Researcher: The target is a type II toxin-antitoxin system death-on-curing family toxin from Chitinophagaceae.

Target sequence: MITLKDVLRFHELSIKKFGGSLGLRDEGYLQSAIEIPSAKFGGEDLYPSPFEKAVAILESILKNHPFVDGNNRTAFLACDATLRLHNLIFTLSEDESYQFVINVATSQLSFEMVVDFLKSKSIPFNS

Starting minibinder: MADERSEAEREMDEFLEEAARRKLQALLRRPAAGSGGPEPSEEELEEFKELIVIMQARVLRRL

The predicted pose of the binder on its target:
């Protein structure tokens, strides 16, 4: 799974390369976002599939804004990396990827709707 | 003077993104050779993160 160190590194890389202010606004929100994909209830995973895990961390960062800047970039990178570590890749174009992140950040899409969309747009890496 | 990206610069960026995609693909395939799927080293994880940022640069620039 992606760690706190990994997400902080994505934030740093994205700010250095594409601009914005470096900084963590709320470490507690970031720690929660990292832990959500592995969350359990009654001894069972709340997010058993890689898609659910990827959307869980994506939504947590997009909605809680743990960073001063670059929350959209960092959330997208965390989502993408989660899928790749489970041997999955997006098939979204640049425009589709941008719109996907903006829609999740600004719309009232259900968690299940976002997961279903991501499933429909991802393929196994070994293809 | 503000520089605009030329066609040659965009083509170089696309080349670098494709090269990063190939390197990432190779990086992720190494453990798939049927051996006891080794965990990535700290260096491999760092390279993995850097390559993703390069591959997604056009999306990230907009976000």
């Amino acid at each position: 799974m992606i760690t706190l160190k990994d997400v902080l590194r994505f934030h740093e890389l994205s700010i250095k390369k594409f601009g914005g202010s470096l900084g963590l606004r709320d470490e507690g929100y970031l720690q929660s976002a990292i832990e959500i994909p592995s969350a359990k209830f009654g001894g069972e995973d709340l997010y058993p599939s890689p898609f659910e895990k990827a959307v869980a961390i994506l939504e947590s960062i997009l909605k809680n804004h743990p960073f001063v800047d670059g929350n959209n970039r960092t959330a997208f990178l965390a989502c993408d990396a989660t899928l790749r570590l489970h041997n999955l890749i997006f098939t979204l174009s640049e425009d589709e990827s941008y719109q996907f992140v903006i829609n999740v950040a600004t719309s009232q899409l259900s968690f299940e709707m976002v997961v279903d969309f991501l499933k429909s747009k991802s393929i196994p890496f070994n293809s | 003077m503000a520089d605009e990206r030329s066609e040659a610069e965009r083509e170089m960026d696309e080349f670098l993104e494709e090269a990063a995609r190939r390197k990432l693909q190779a990086l992720l395939r190494r453990p798939a050779a049927g051996s006891g799927g080794p965990e990535p080293s700290e260096e491999e994880l760092e390279e993995f993160k850097e390559l993703i940022v390069i591959m997604q640069a056009r999306v990230l620039r907009r976000l």

Modeller: Every structure and change in binding discussed here is predicted, not measured.

Researcher: Is L24I/R58K/L60D likely to gain or lose affinity for the target?

Modeller: Likely to lose a great deal, and no reliable pose emerges. In the starting binder, Leu24 rests on target Arg84, Arg58 on target Glu94, and Leu60 against target Phe18, Arg73 and Leu77. The first two edits are conservative, so I suspect the charge placed in Leu60's largely greasy site. The start remains the incumbent.

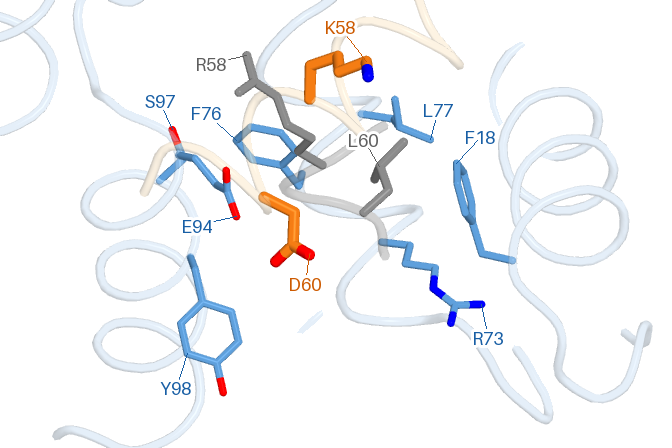
L60D and R58K, overlaid on the earlier pose near target Phe18, Arg73 and Glu94, with old side chains gray, new ones orange and target residues blue. The close-ups each come from a single predicted structure, whose polar contacts are dashed; the description keeps to bonds found in a majority of the models.

Researcher: Is K49I/L60Y/L63Y worth pursuing for binding?

Modeller: No, it is predicted to bind far worse, with no dependable placement. Isoleucine cannot keep Lys49's salt bridge to target Asp6. The binder's last residue, Leu63, nestles among target Asn72, Arg73, Phe76, Tyr98 and Val101, and tyrosines there and at 60 may be too bulky.

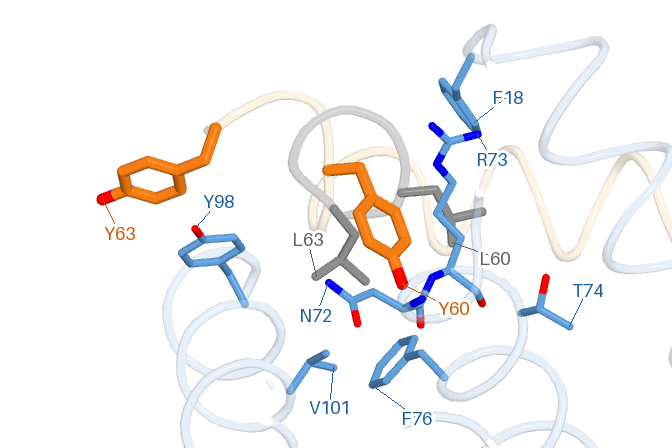
L60Y and L63Y with target Phe18, Arg73, Phe76 and Tyr98.

Researcher: Does R21E/L45M/M55A represent an improvement?

Modeller: Yes, a predicted improvement, and it becomes the incumbent. Arg21, in the binder's first helix, had no stable partner, whereas Glu21 forms a salt bridge with target Arg84. Ala55 only grazes that arginine, which Met55 leaned on, and Met45 newly brushes target Asp6 and Leu85. The charge pairing is the likeliest cause, though it isn't isolated.

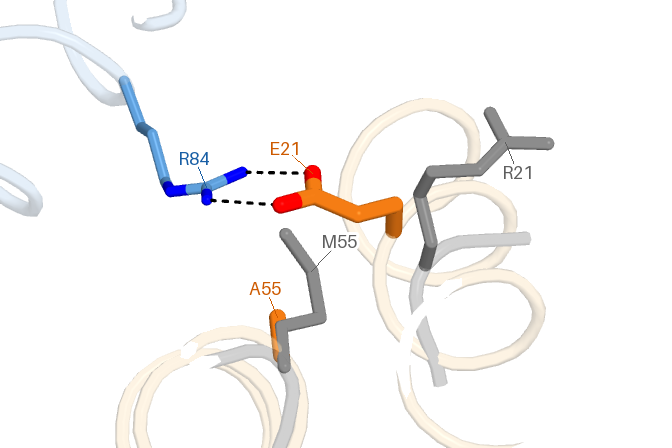
M55A and R21E beside target Arg84.

Researcher: Say whether F48H/E50A/L60F hurts or helps.

Modeller: It hurts badly in the prediction, leaving the pose uncertain. Phe48, in the binder's second helix, covers target Ala81, Arg84 and Leu85, a surface that may suit polar histidine poorly. Alanine cannot make Glu50's salt bridge to target Arg9, and phenylalanine at 60 is greasy but differently shaped from leucine.

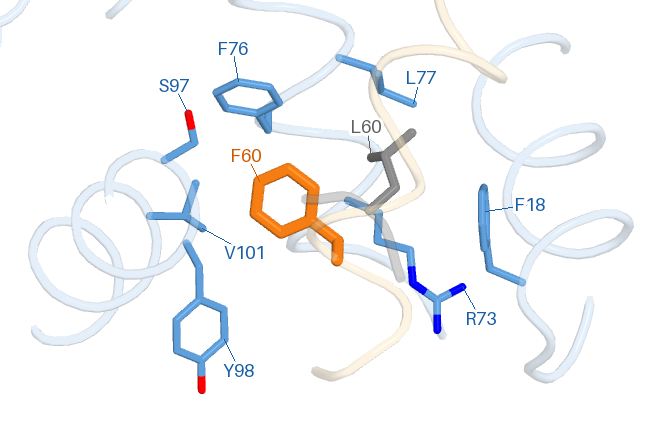
L60F among target Phe18, Arg73, Phe76 and Leu77.

Researcher: Does L28D/V59G/R62T make this a better or a worse binder?

Modeller: A much worse one, as modelled, with no trustworthy pose. The incumbent's Leu28 lies on target Arg84 and Phe125, its Val59 on target Phe76, Glu94 and Ser97, and its Arg62 pairs with target Glu94 and Asp95. The edits strip away hydrophobic surface and a positive charge, and glycine may also loosen the helix.

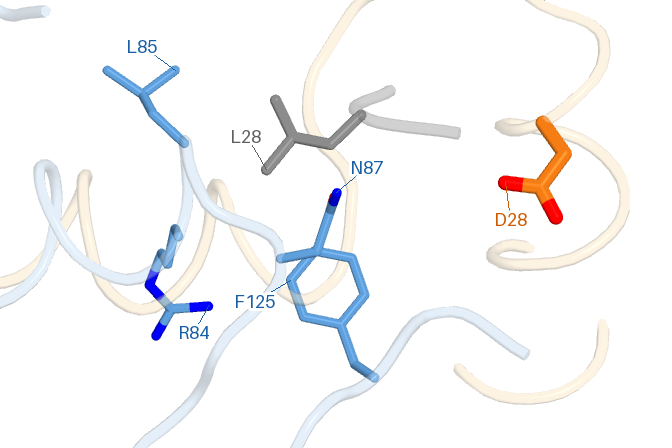
L28D, overlaid on the earlier pose, near target Arg84 and Phe125.

Researcher: Should I expect A57E/R58Y/L60Y to gain or lose affinity?

Modeller: Expect a large loss, and the binder finds no convincing position. Glutamate brings a charge to where Ala57 meets target Phe18, and tyrosine cannot keep the salt bridge Arg58 makes with target Glu94 in the incumbent. Leu60 is replaced again too, which deepens my suspicion without proving it.

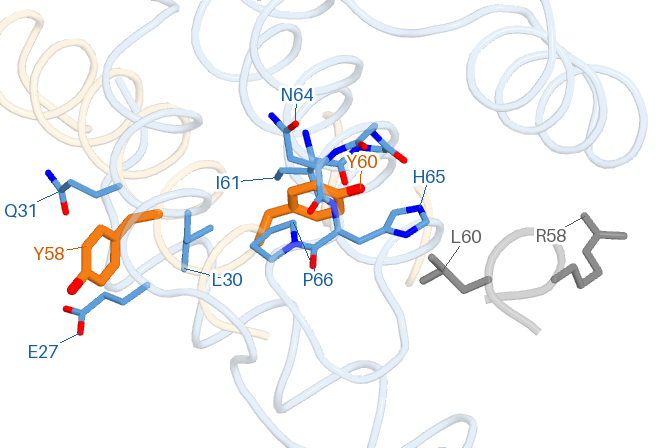
R58Y and L60Y, overlaid on the earlier pose, with target Glu27, Gln31, Lys63 and His65.

Researcher: Is Q25N/E46Q/R62F worth taking further?

Modeller: Not for binding, which is predicted to stay about the same, so the incumbent stands. Asn25 keeps the contact with target Phe125. Gln46 gives up the salt bridge to target Arg9, and Phe62 loses those to target Glu94 and Asp95 while staying on Tyr98. These bridges seem dispensable, perhaps because water competes for them.

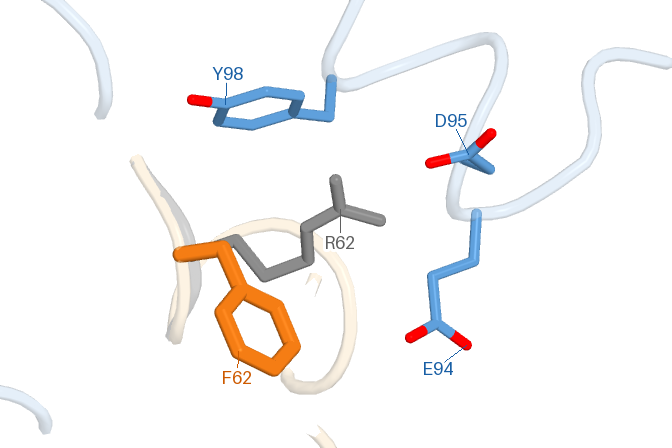
R62F with target Glu94, Asp95 and Tyr98.

Researcher: Is L28V/Q56M/R58F an improvement?

Modeller: No, computed binding is neither better nor worse. Val28 holds target Phe125 but no longer reaches Arg84. Met56 stays on target Phe76 and trades Gln56's hydrogen bond to target Asp80 for simple contact. Phe58 lies against target Glu94 without the salt bridge. Retained packing may be enough here.

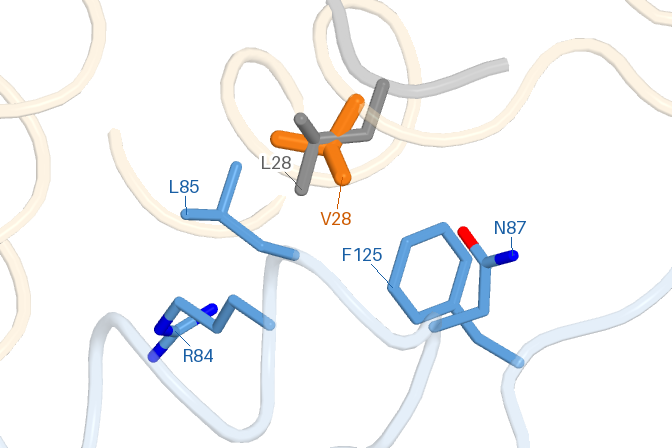
L28V near target Arg84 and Phe125.

Researcher: Does V53E/A55V/L60E hurt or help?

Modeller: It is predicted to hurt severely, and no pose is credible. The incumbent's Val53 sits among target Phe10, Leu13, Phe18 and Leu77, and its Leu60 shares that hydrophobic patch. Burying glutamates there would cost them their water, a likelier cause than valine at 55, where alanine only skims target Arg84.

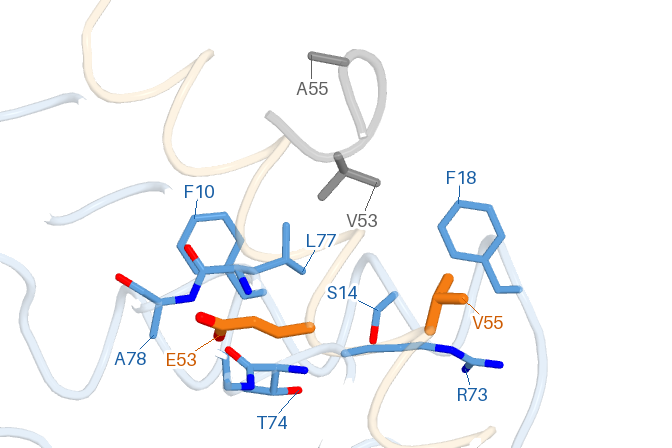
V53E and A55V, overlaid on the earlier pose, near target Phe10, Phe18 and Leu77.

Researcher: Would L24Y/K49H/L60D give a better or a worse binder?

Modeller: A far worse one, by prediction, without a settled pose. Tyrosine enlarges the side chain resting on target Arg84, and histidine probably weakens Lys49's pairing with target Asp6. The edit shared with the first round, however, is aspartate in Leu60's hydrophobic site.

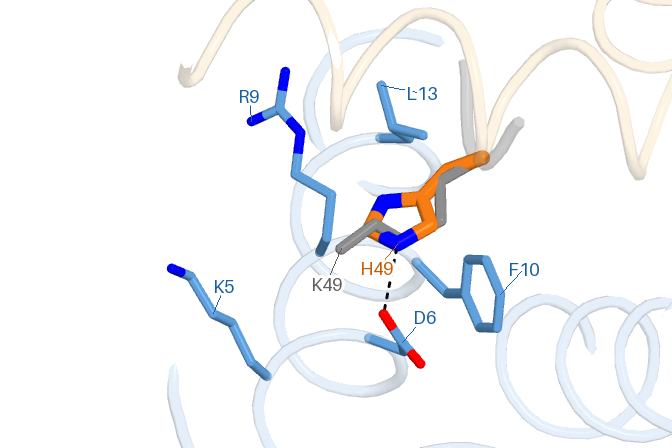
K49H with target Asp6, Arg9 and Phe10.

Researcher: Assess whether K49L/E50D/Q56R is likely to gain or lose affinity.

Modeller: Likely neither; affinity probably holds. Leu49 loses the bridge to target Asp6 but still lies along Asp6, Arg9 and Phe10. Asp50 keeps the bridge to target Arg9, though binder Glu46 loses its own. Arg56 pairs with target Asp80 but approaches the like-charged Arg84, so gains and losses may cancel.

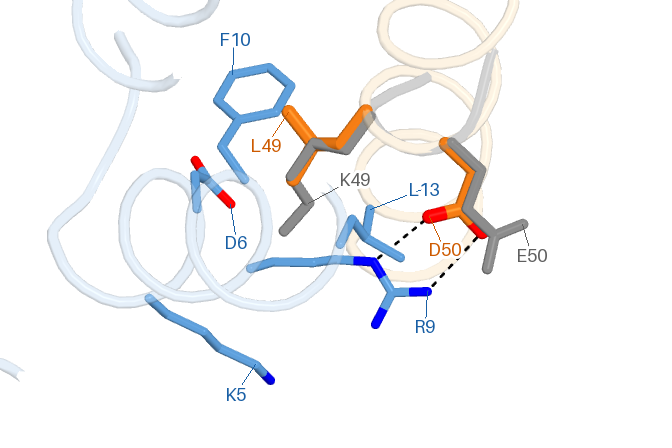
K49L and E50D with target Asp6, Arg9, Phe10 and Leu13.

Researcher: Is E21K/V59F/R62I worth pursuing?

Modeller: No, it is expected to bind worse. Lys21 loses Glu21's bridge to target Arg84. Phe59 adds contact with target Tyr98, while Ile62 keeps Tyr98 but drops the target's Glu94 and Asp95. Since losing the bridges at 62 was tolerated earlier, I lean toward the charge reversal at 21 or crowding at 59.

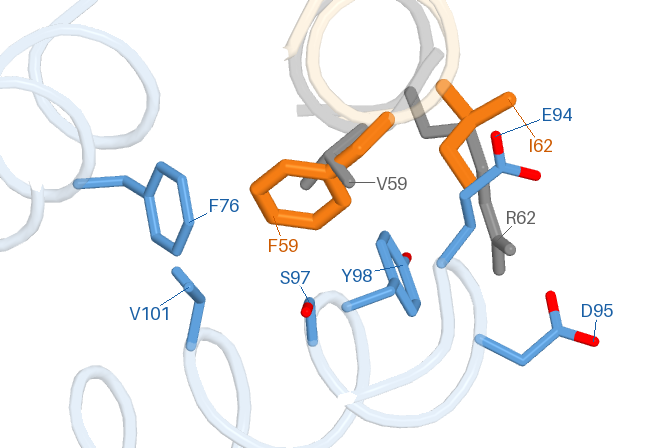
V59F and R62I with target Phe76, Glu94, Asp95 and Tyr98.

Researcher: Does Q25K/K49E/Q56D improve binding?

Modeller: No, modelled binding is about level. Lys25 leaves target Phe125. Glu49 now bridges to target Arg9 while sitting near the like-charged Asp6, and Asp56 bridges to target Arg84 while sitting near Asp80. Each site offers both charges, which may explain why either sign is tolerated.

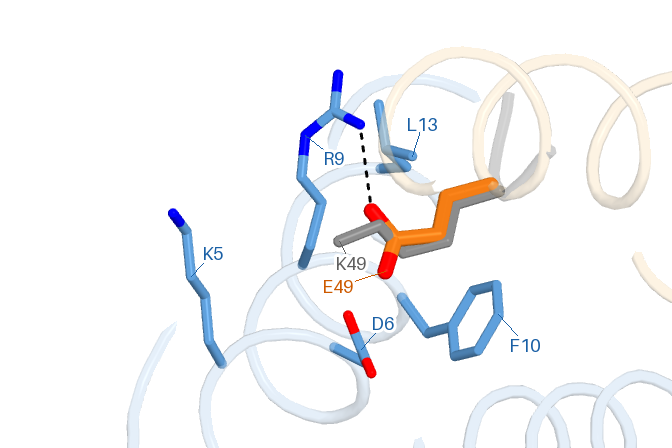
K49E with target Asp6, Arg9 and Phe10.

Researcher: Say whether R29Y/E46K/R62F hurts or helps.

Modeller: Neither, according to the prediction. Tyr29 only brushes target Asn126, as arginine did. Lys46 loses target Arg9, and Phe62 again keeps only target Tyr98. That reinforces the impression that the salt bridges at 46 and 62 are optional.

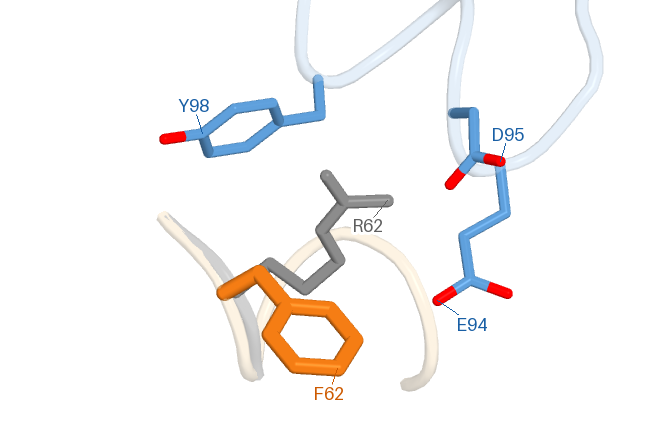
R62F beside target Glu94, Asp95 and Tyr98.

Researcher: Does K23R/Q56N/A57I turn this into a better or a worse binder?

Modeller: A better one, as predicted, and it becomes the incumbent. Ile57 keeps alanine's contact with target Phe18 and also reaches Lys17. Asn56 preserves both the packing on target Phe76 and the hydrogen bond to Asp80, while position 23 has no lasting contact before or after. Binder Val59 shifts from target Glu94 to Tyr98. Extra hydrophobic coverage at 57 is plausibly the gain, but the edits come together.

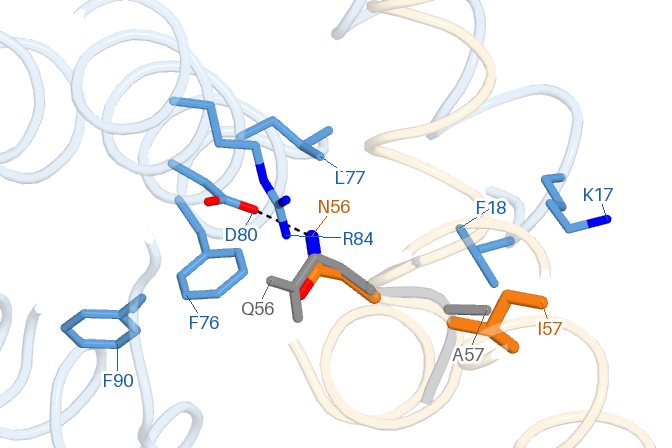
Q56N and A57I with target Lys17, Phe18, Phe76 and Asp80.

Researcher: Is E21R/N56Q/I57A likely to gain or lose affinity?

Modeller: Likely to lose it. All three positions return to their starting residues. Arg21 gives up the bridge to target Arg84, Ala57 no longer reaches target Lys17, and Gln56 makes the same contacts as asparagine. This fits my reading of the earlier gains without separating them.

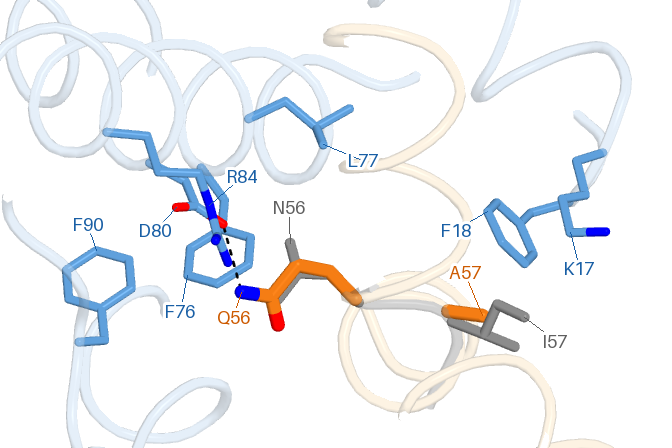
N56Q and I57A with target Lys17, Phe18, Phe76 and Asp80.

Researcher: Is E21W/L60V/L63S worth following up?

Modeller: No, predicted binding is far worse. Trp21 lies on target Arg84 and Ile89 without a salt bridge. Val60 keeps leucine's neighbours but loses the backbone hydrogen bond to target Arg73. Ser63 retains target Asn72 and Arg73 but leaves Phe76, Tyr98 and Val101, so the binder's tip probably underfills its site.

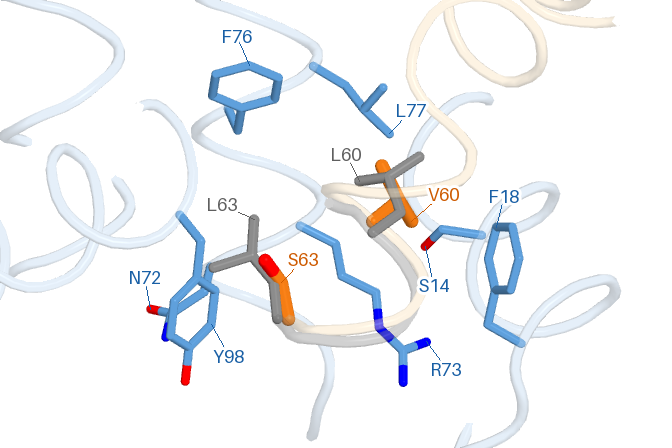
L60V and L63S with target Phe18, Arg73, Phe76 and Tyr98.

Researcher: Does L28T/N56M/R61H represent an improvement?

Modeller: No, a predicted regression. Thr28 only skims target Arg84 and Phe125, where leucine packed, and Met56 loses the hydrogen bond to target Asp80. His61 stays on target Phe18, but binder Ile57 slips off it. Methionine at 56 was tolerated before, so the weakened packing seems more suspect.

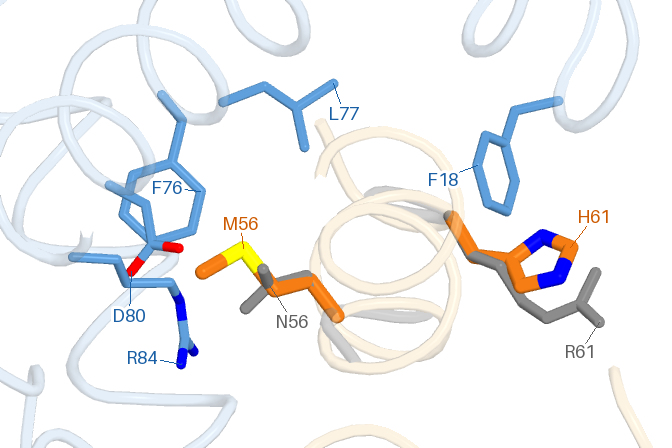
N56M and R61H with target Phe18, Phe76 and Asp80.

Researcher: Does F48W/R58H/L60W hurt or help?

Modeller: It hurts greatly, as computed. Trp48 keeps target Ala81 and Leu85 but loses Arg84. His58 swaps the bridge to target Glu94 for a hydrogen bond to the backbone of target Leu92. Trp60 reaches target Phe76 but loses the backbone hydrogen bond to Arg73. Binder Asn56, Val59 and Arg61 lose packing too, suggesting that the large rings displace the helix.

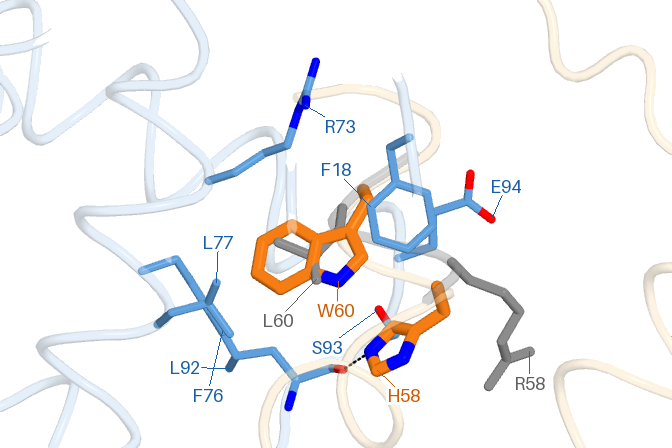
L60W and R58H with target Phe18, Arg73, Phe76, Leu92 and Glu94.

Researcher: Which design comes out best overall?

Modeller: The one carrying R21E/K23R/L45M/M55A/Q56N/A57I. It is predicted to bind far better than the start, with a confidently modelled interface.

Final sequence: MADERSEAEREMDEFLEEAAERRLQALLRRPAAGSGGPEPSEEEMEEFKELIVIANIRVLRRL

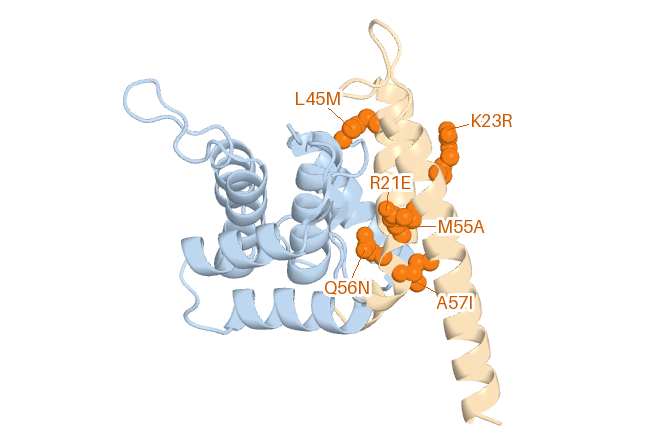
The whole final complex, with the target pale blue, the binder pale orange and side chains that differ from the start as orange spheres.

Researcher: What does this target want from a binder?

Modeller: The predictions favor well-fitted hydrophobic side chains along the binder's second helix and tip. Phe48 and Ile52 cover the area around target Ala81 and Arg84. Val53, Ile57 and Leu60 gather around target Phe18, and Val59 and Leu63 meet target Phe76 and Tyr98. Leucine at 60 looks the most important to keep: every variant replacing it, whether with an acidic, aromatic or smaller residue, fares far worse, although each carries other edits.

They also favor glutamate at 21, facing target Arg84, and a hydrophobic residue at 28, against target Phe125. Asparagine at 56 suits target Asp80, though that position accepts varied chemistry, as does 49. The salt bridges at 46, 58 and 62 appear negotiable. The things to avoid are charges in the hydrophobic patch, oversized rings at 60, and trimming the side chains at 59 and 63.